A tryptophan on a helix of bacterial acylphosphatase marks the site studied here, with arginines and glycine-containing loops around it. The binder was an 87-residue minibinder that met this surface with two helices. All structures and changes in binding described below were computed, and none was checked by measurement.

Target sequence: MKGTRWLFSGRVQGVGFRWTCAERARLLGLDGWVRNLPDGRVEVLAQGPAGLVRQLLDHMKSNPGSIHVDTVTESPEPAEPAEPGFRVRR

Starting binder: MREYTPEELELLDRVDDIVDDLAEEMKKAVKAKNIDEDARMRMFFYAPEKIEKIFERGLEEGVSAEKILELIREEAKKLLEEFKKLQ

Computed backbone of the complex, before any changes:
């Protein structure tokens, strides 16, 4: 099982991104976390079946609610899995 | 408008904590077994949008960070109370 890491830019802080992301990831059964970065971006680590990881990305890019994603940077993540569950992190 | 300053981003991070707490309290208040579409729109769109507007208005008007957070906490409480009445 491998993880994927995203950096989301746009109107992504102050708009419920973290809670929205965590709620959807939990519904999909994904492990990982989401956090705000000091530069205004949001960082997400998602681990699980590739199709479900892709569904999470697609959901967040659909600009749910007040969220407006301008760009997403995707990179592979270390082979070791995150702790079970999906959480908002500092 | 422009990008936020580092100080404004720090304040925005604290605003996000309030938004997250409000969303969680709203979820707990849902009486139905499944969250219906009206409840979802209030939780994911209406409530965060209302709070975002207070934040932006406060910055535009030069309101202190402490006062902005106070206004947002007051609005979050009001939004939660209104949400509960509809459940």
């Amino acid at each position: 099982m491998k993880g994927t890491r995203w950096l989301f830019s746009g109107r992504v802080q102050g708009v419920g991104f973290r809670w929205t992301c965590a709620e959807r990831a939990r519904l999909l059964g994904l492990d990982g976390w989401v956090r705000n970065l000091p530069d205004g971006r949001v960082e997400v680590l998602a681990q699980g079946p590739a199709g479900l990881v892709r569904q999470l990305l697609d959901h967040m890019k659909s600009n749910p609610g007040s969220i407006h994603v301008d760009t997403v940077t995707e990179s592979p993540e270390p082979a070791e899995p995150a702790e079970p569950g999906f959480r908002v992190r500092r | 408008m422009r990008e936020y300053t580092p100080e404004e981003l720090e304040l925005l991070d604290r605003v996000d904590d309030i938004v997250d707490d409000l969303a969680e309290e709203m979820k707990k208040a849902v009486k139905a077994k499944n969250i219906d579409e009206d409840a979802r729109m209030r939780m994911f769109f209406y409530a965060p949008e209302k709070i975002e507007k207070i934040f932006e208005r406060g910055l535009e008007e030069g309101v202190s960070a402490e006062k902005i957070l106070e206004l947002i906490r007051e609005e979050a409480k009001k939004l939660l109370e209104e949400f509960k009445k509809l459940q």

At the start, the binder's first helix presented aspartates to target R18, R90 and N36, and residues from both helices surrounded the target's tryptophan, W19. Every replacement was made in the binder, and each variant was built on and compared with the best design so far.

## Variant 1: K27->R

Binder K27, on the first helix, lay against target W19 and E23 and formed a salt bridge with E23. With K27->R in place, predicted binding fell sharply. The arginine lost those contacts and sat near target R26, another positive charge. Keeping the charge was apparently not enough when the larger head group no longer paired with E23.

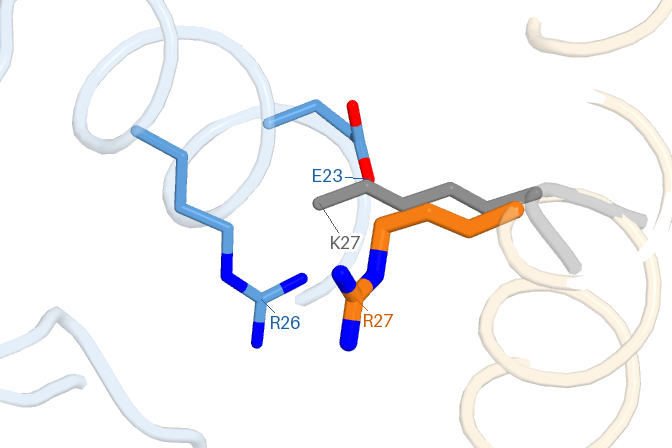
K27->R near target E23 and R26, with the old binder laid onto the new pose; the old side chain is gray, the new one orange and target residues blue. Throughout, dashed lines are the polar contacts of just the one model drawn; only those that persist from model to model count as bonds in the text.

## Variant 2: A23->V

Binder A23, also on the first helix, rested on target W19. The predicted change for A23->V was a large decrease in binding. The complex could not be modelled with confidence, so its contacts were uncertain. A branched side chain may have been too bulky so close to the tryptophan ring.

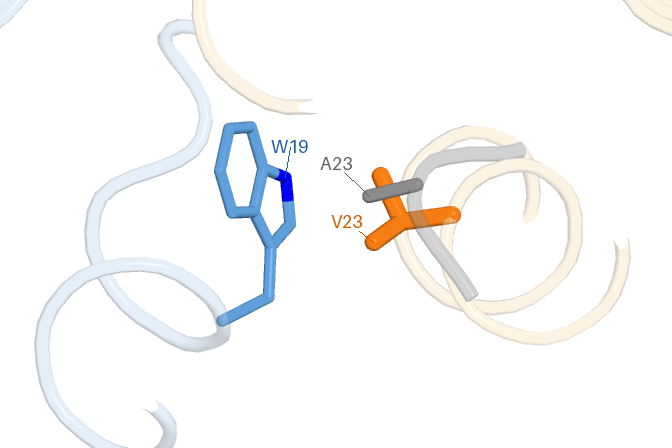
A23->V beside target W19.

## Variant 3: D13->R + F44->W

Binder D13 formed salt bridges with target R18 and R90 and a hydrogen bond with N36, while F44, on the second helix, leaned on target W19 and T20. D13->R + F44->W was of interest because it was predicted to impair binding severely. No reliable binding geometry emerged. Reversing a charge beside arginines and enlarging a packed ring were both plausible causes, and this variant could not separate them.

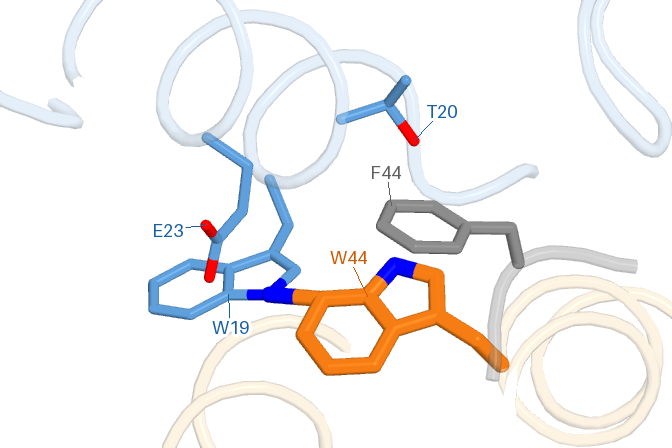
F44->W with target W19, T20 and E23.

## Variant 4: V19->D

Binder V19, on the first helix, only grazed target G16. With V19->D in place, predicted binding dropped steeply. The binder's placement was again uncertain. A carboxylate here may have been shielded from water without finding a partner.

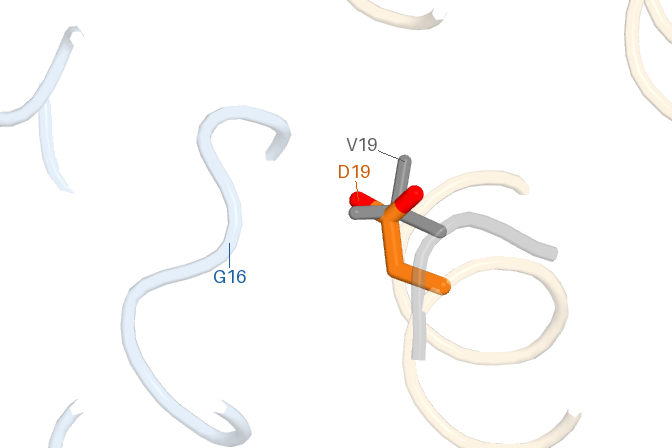
V19->D beside target G16.

## Variant 5: A23->G

A23->G removed the binder methyl group that rested on target W19. The computed change in binding was an increase, and this became the best design so far.

Glycine hardly touched W19, but neighboring binder E24 now packed against the ring and formed a salt bridge with target R26, despite also approaching the like charge of target E23. Binder D16 and D20 lost some packing. Together with the valine result, this suggested that the tryptophan needed room at binder position 23.

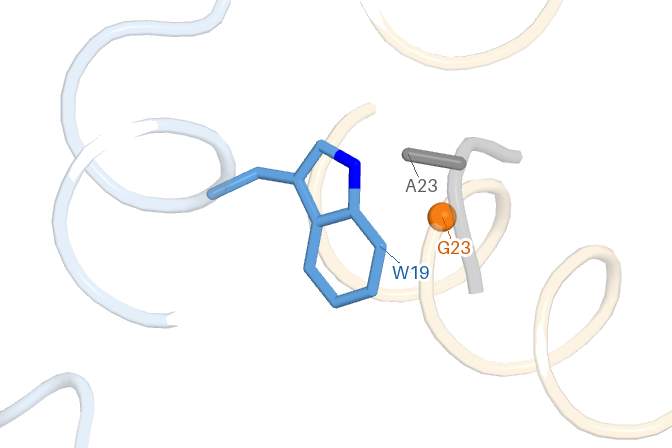
A23->G beside target W19.

## Variant 6: E52->A + E56->D

On the binder's second helix, E52 formed a salt bridge with target R11, touched V15 and hydrogen-bonded to S66, whereas E56 scarcely reached R11. E52->A + E56->D merited a look because it improved predicted binding, and both replacements were carried forward.

A52 made only glancing contacts, and D56 took over the salt bridge with target R11. Pairing that arginine from one helical turn farther along may have suited the fit better, although neither replacement was tested alone.

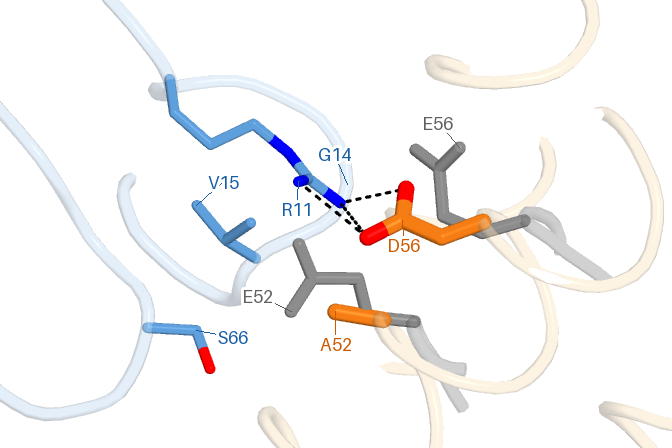
E52->A + E56->D with target R11, G14, V15 and S66.

## Variant 7: L9->Y + D17->N + V19->L

On the binder's first helix, L9 touched target D39, D17 formed salt bridges with target R18 and R90, and V19 brushed target G16. With L9->Y + D17->N + V19->L in place, predicted binding rose, making this the best design so far.

Y9 spread over target P38, D39 and G40, and L19 reached target G14 and V15. N17 hydrogen-bonded to target R18 and made packing and backbone hydrogen-bond contacts with R90, which gained salt bridges to binder D20 and D21. Larger side chains probably covered the loops better while other acids took over R90, but the gain belonged to the set as a whole.

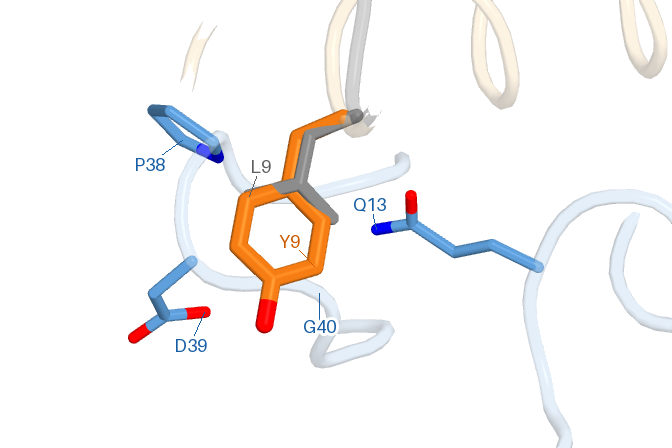
L9->Y with target Q13, P38, D39 and G40.

## Variant 8: K27->L + E37->H + F45->H

Binder K27 held its salt bridge with target E23, close to R26. On the second helix, E37 had no lasting target contact and F45 lay on target P64. The predicted change for K27->L + E37->H + F45->H was a large decrease in binding.

H45 still touched P64 and H37 stayed clear of the target, but L27 gave up the salt bridge. Binder E24 also lost its hydrogen bond to target W19. Binder R40 paired with target E23 instead, apparently without making up for the losses.

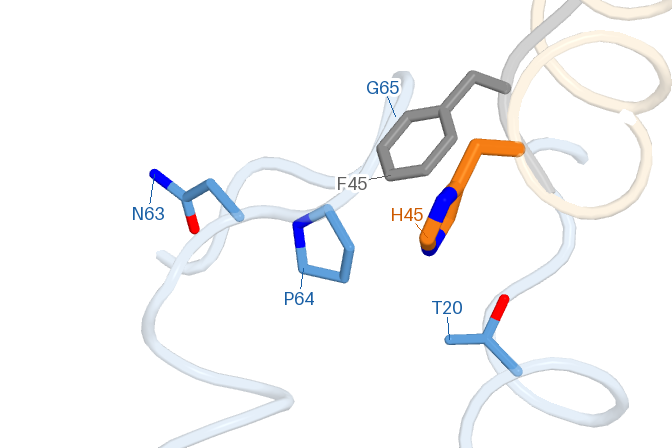
F45->H with target T20, N63, P64 and G65.

## Variant 9: K27->L + E37->H

This variant replaced binder K27, the partner of target E23, and the noncontacting E37, leaving F45 intact. K27->L + E37->H was informative because it greatly weakened predicted binding.

L27 only skimmed target E23, and binder E24 again lost its hydrogen bond to target W19. The drop therefore did not require a change at position 45. Losing the lysine's salt bridge, as also happened with arginine, was the likeliest explanation.

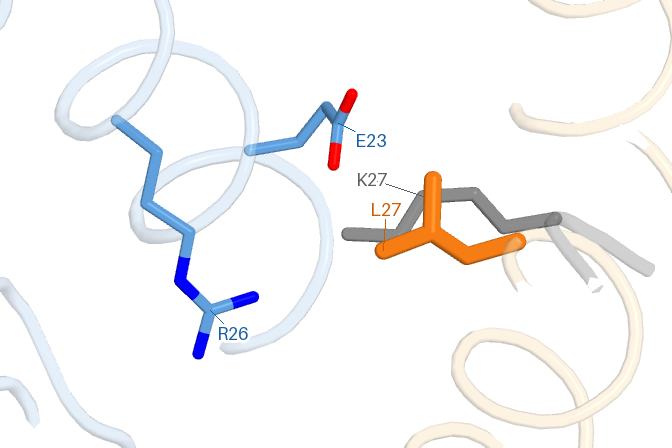
K27->L with target E23 and R26.

## Variant 10: E7->K + R40->L

Neither binder E7, on the first helix, nor R40, on the second, touched the target consistently. With E7->K + R40->L in place, predicted binding fell substantially.

K7 made no steady contact, while L40 packed on target W19. Elsewhere, binder N17 lost its backbone hydrogen bond to target R90, and D20 its packing on target R18. The added hydrophobic contact may have shifted the binder, though the charge reversal could also have contributed.

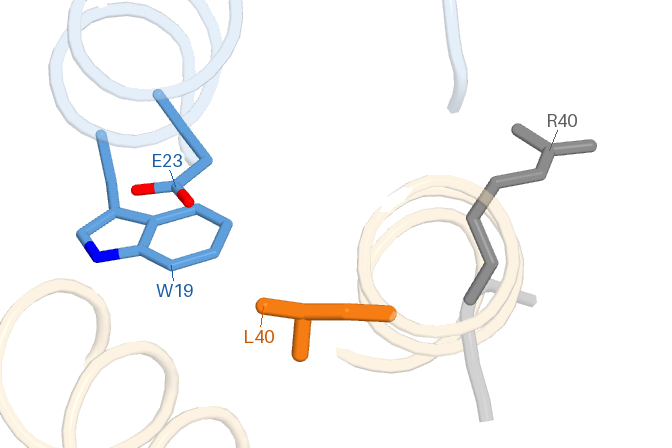
R40->L with target W19 and E23.

## Variant 11: E37->H + F45->H

Binder E37 lacked a regular target partner, and F45 rested on target P64. The computed change for E37->H + F45->H was a large decrease in binding.

H45 moved to target G65, and H37 still had no partner. Packing was lost between binder M43 and target W19, binder F44 and target E23, and binder D20 and target R18. The smaller, more polar ring may have seated the second helix less well.

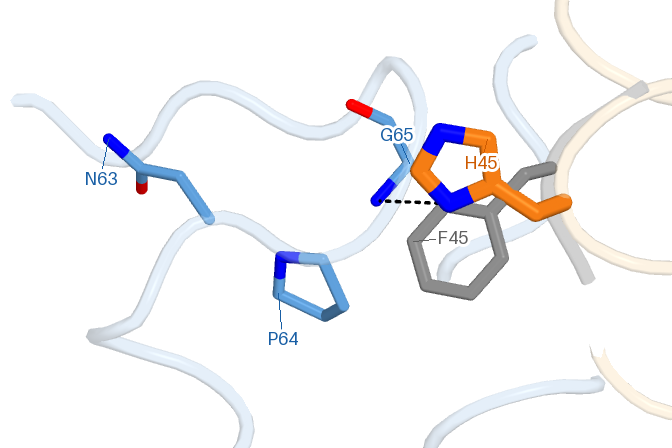
F45->H with target N63, P64 and G65.

## Variant 12: F45->H + R57->K

Binder F45 touched target P64, while R57, farther along the second helix, made no steady target contact. F45->H + R57->K deserved attention because it was predicted to impair binding strongly.

H45 again settled on target G65, and K57 stayed out of the interface. Binder M43 and D20 lost their packing on target W19 and R18, respectively. The repeated pattern cast suspicion on the histidine.

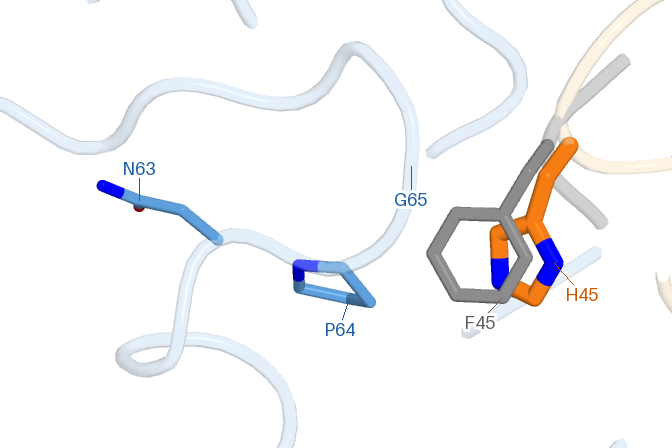
F45->H beside target N63, P64 and G65.

## Variant 13: E3->K + E37->H

Binder E3, in the loop before the first helix, and E37 both lacked persistent target contacts. With E3->K + E37->H in place, predicted binding stayed about level. Neither new residue engaged the target, which probably explained why the charge changes were tolerated. The best design so far was unchanged.

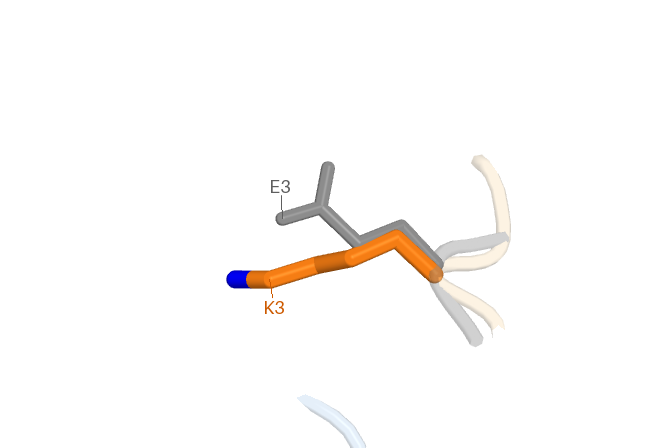
E3->K, with no target residue close enough to draw.

## Variant 14: E37->H + I54->A

Binder E37 and I54, both on the second helix, had no steady contact with the target. The predicted change for E37->H + I54->A was a large decrease in binding.

The new residues had none either, so interface contacts did not explain the result. Since E37->H had just been tolerated, I54->A was the stronger suspect, perhaps because the isoleucine supported the binder's own fold.

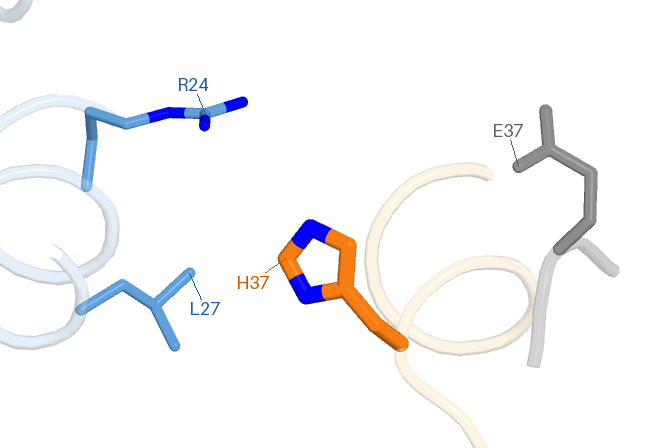
E37->H with target R24 and L27, with the old binder laid onto the new pose.

## Variant 15: E37->H + L59->I

Like E37, binder L59 sat on the second helix without a regular target partner. E37->H + L59->I was worth noting because it left predicted binding essentially unmoved, and it was not adopted. Neither new side chain joined the interface, and isoleucine preserved the leucine's size and hydrophobic character.

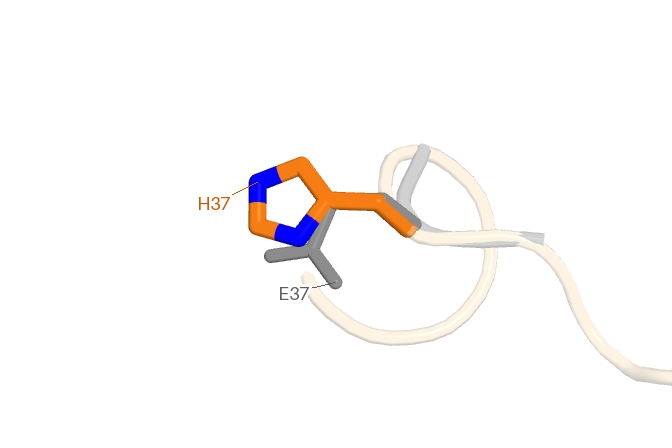
E37->H, with no target residue near enough to show.

## Variant 16: F45->H + P48->A

Binder F45 lay on target P64, and P48, about a turn later, lightly touched target V15. With F45->H + P48->A in place, predicted binding held roughly steady, so the pair was not kept.

H45 now hydrogen-bonded to target T20 and packed on both P64 and G65, while A48 still only brushed V15. Binder M41 gained contact with target W19 as M43 lost it. Removing the proline may have let the helix adjust to the histidine.

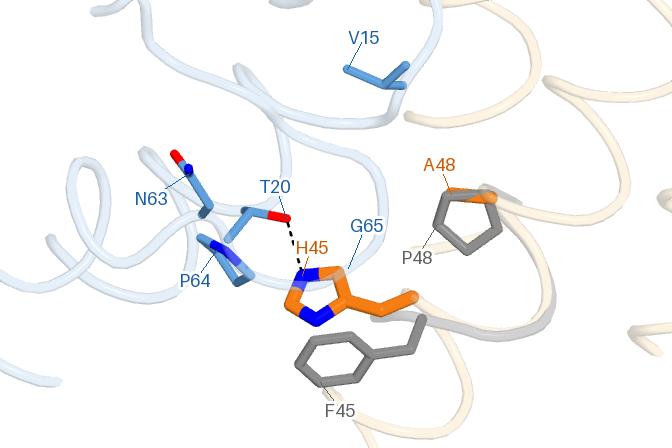
F45->H + P48->A with target V15, T20, N63, P64 and G65.

## Variant 17: F45->H

Here binder F45, which rested on target P64, was replaced alone. The computed change for F45->H was a large decrease in binding.

H45 made only faint contact with target G65 and S66, and binder D20, M43 and F44 lost packing on target R18, W19 and T20, respectively. This replacement was thus enough to cause a drop, and P48->A appeared to have compensated for it. With the proline present, phenylalanine seemed the better fit against this loop.

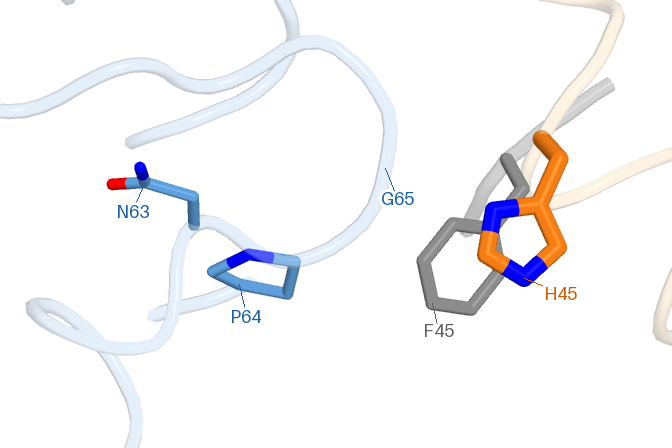
F45->H near target N63, P64 and G65.

## Variant 18: L12->Q + M43->Y

Binder L12, on the first helix, packed against target Q13, and M43, on the second, against target W19. L12->Q + M43->Y was instructive because it markedly impaired predicted binding.

Q12 kept its contact with Q13, but Y43 had no stable target contact, and binder N17 lost its backbone hydrogen bond to target R90. A rigid ring may have fitted poorly where flexible methionine had lain, although a cost from the more polar Q12 could not be excluded.

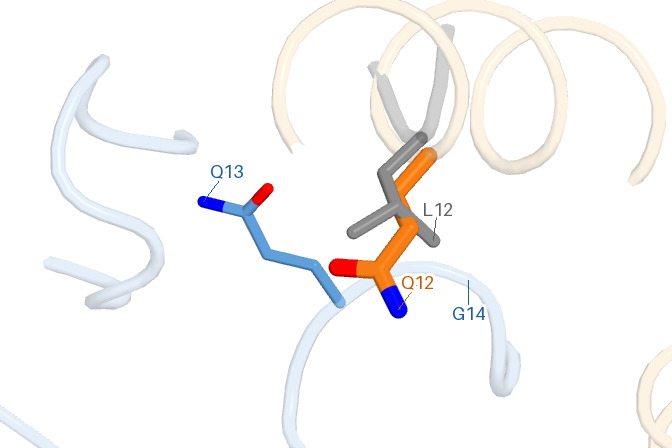
L12->Q with target Q13 and G14.

## Variant 19: E37->H

Binder E37, with no lasting target contact, was replaced alone. With E37->H in place, predicted binding stayed about the same, and the replacement was not kept. H37 did not engage the target either. This suggested that the earlier drops involving it had come from the accompanying replacements.

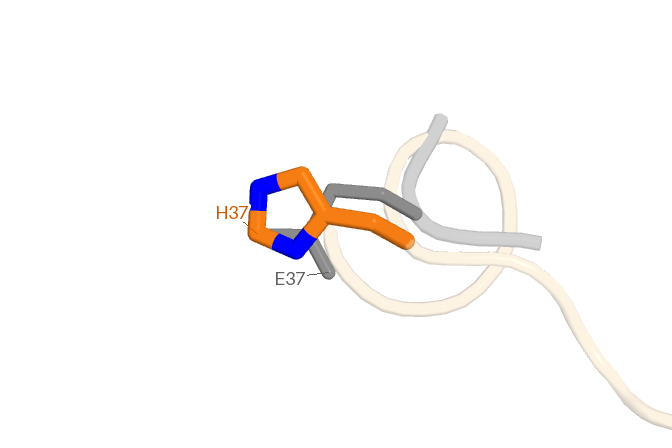
E37->H, with no target residue within drawing range.

## The final design

The best design overall was variant 7, carrying L9->Y + D17->N + V19->L + A23->G + E52->A + E56->D. Its interface was modelled with confidence, and its predicted binding was far better than that of the starting binder.

Final binder: MREYTPEEYELLDRVDNILDDLGEEMKKAVKAKNIDEDARMRMFFYAPEKIAKIFDRGLEEGVSAEKILELIREEAKKLLEEFKKLQ

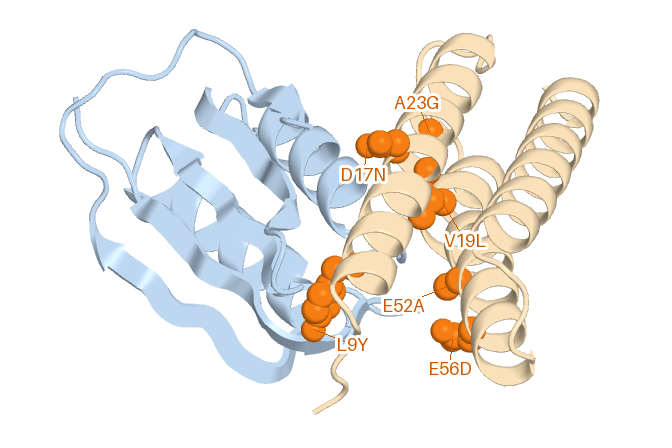
The whole final complex, with the target pale blue, the binder pale orange and side chains that differ from the start as orange spheres.

## What the target wants

The predictions favored room around target W19, with glycine at binder position 23 and E24, M43 and F44 lying against the ring. They favored acidic and polar side chains at binder positions 13, 16, 17, 20 and 21, facing target N36, R18 and R90. Lysine at 27 suited target E23, and aspartate at 56, introduced together with alanine at 52, paired with target R11. The target's loops were covered by hydrophobic or aromatic binder residues: Y9 on P38 to G40, L12 on Q13, L19 on G14 and V15, and F45 on P64.

The predictions argued against valine at binder position 23, aspartate at 19, arginine at 27, and histidine at 45 while P48 remained. Leucine at 27 and alanine at 54 were also likely liabilities. Arginine at 13, leucine at 40, tyrosine at 43 and tryptophan at 44 appeared only in pairs with much weaker predicted binding, so they warranted caution without being individually to blame.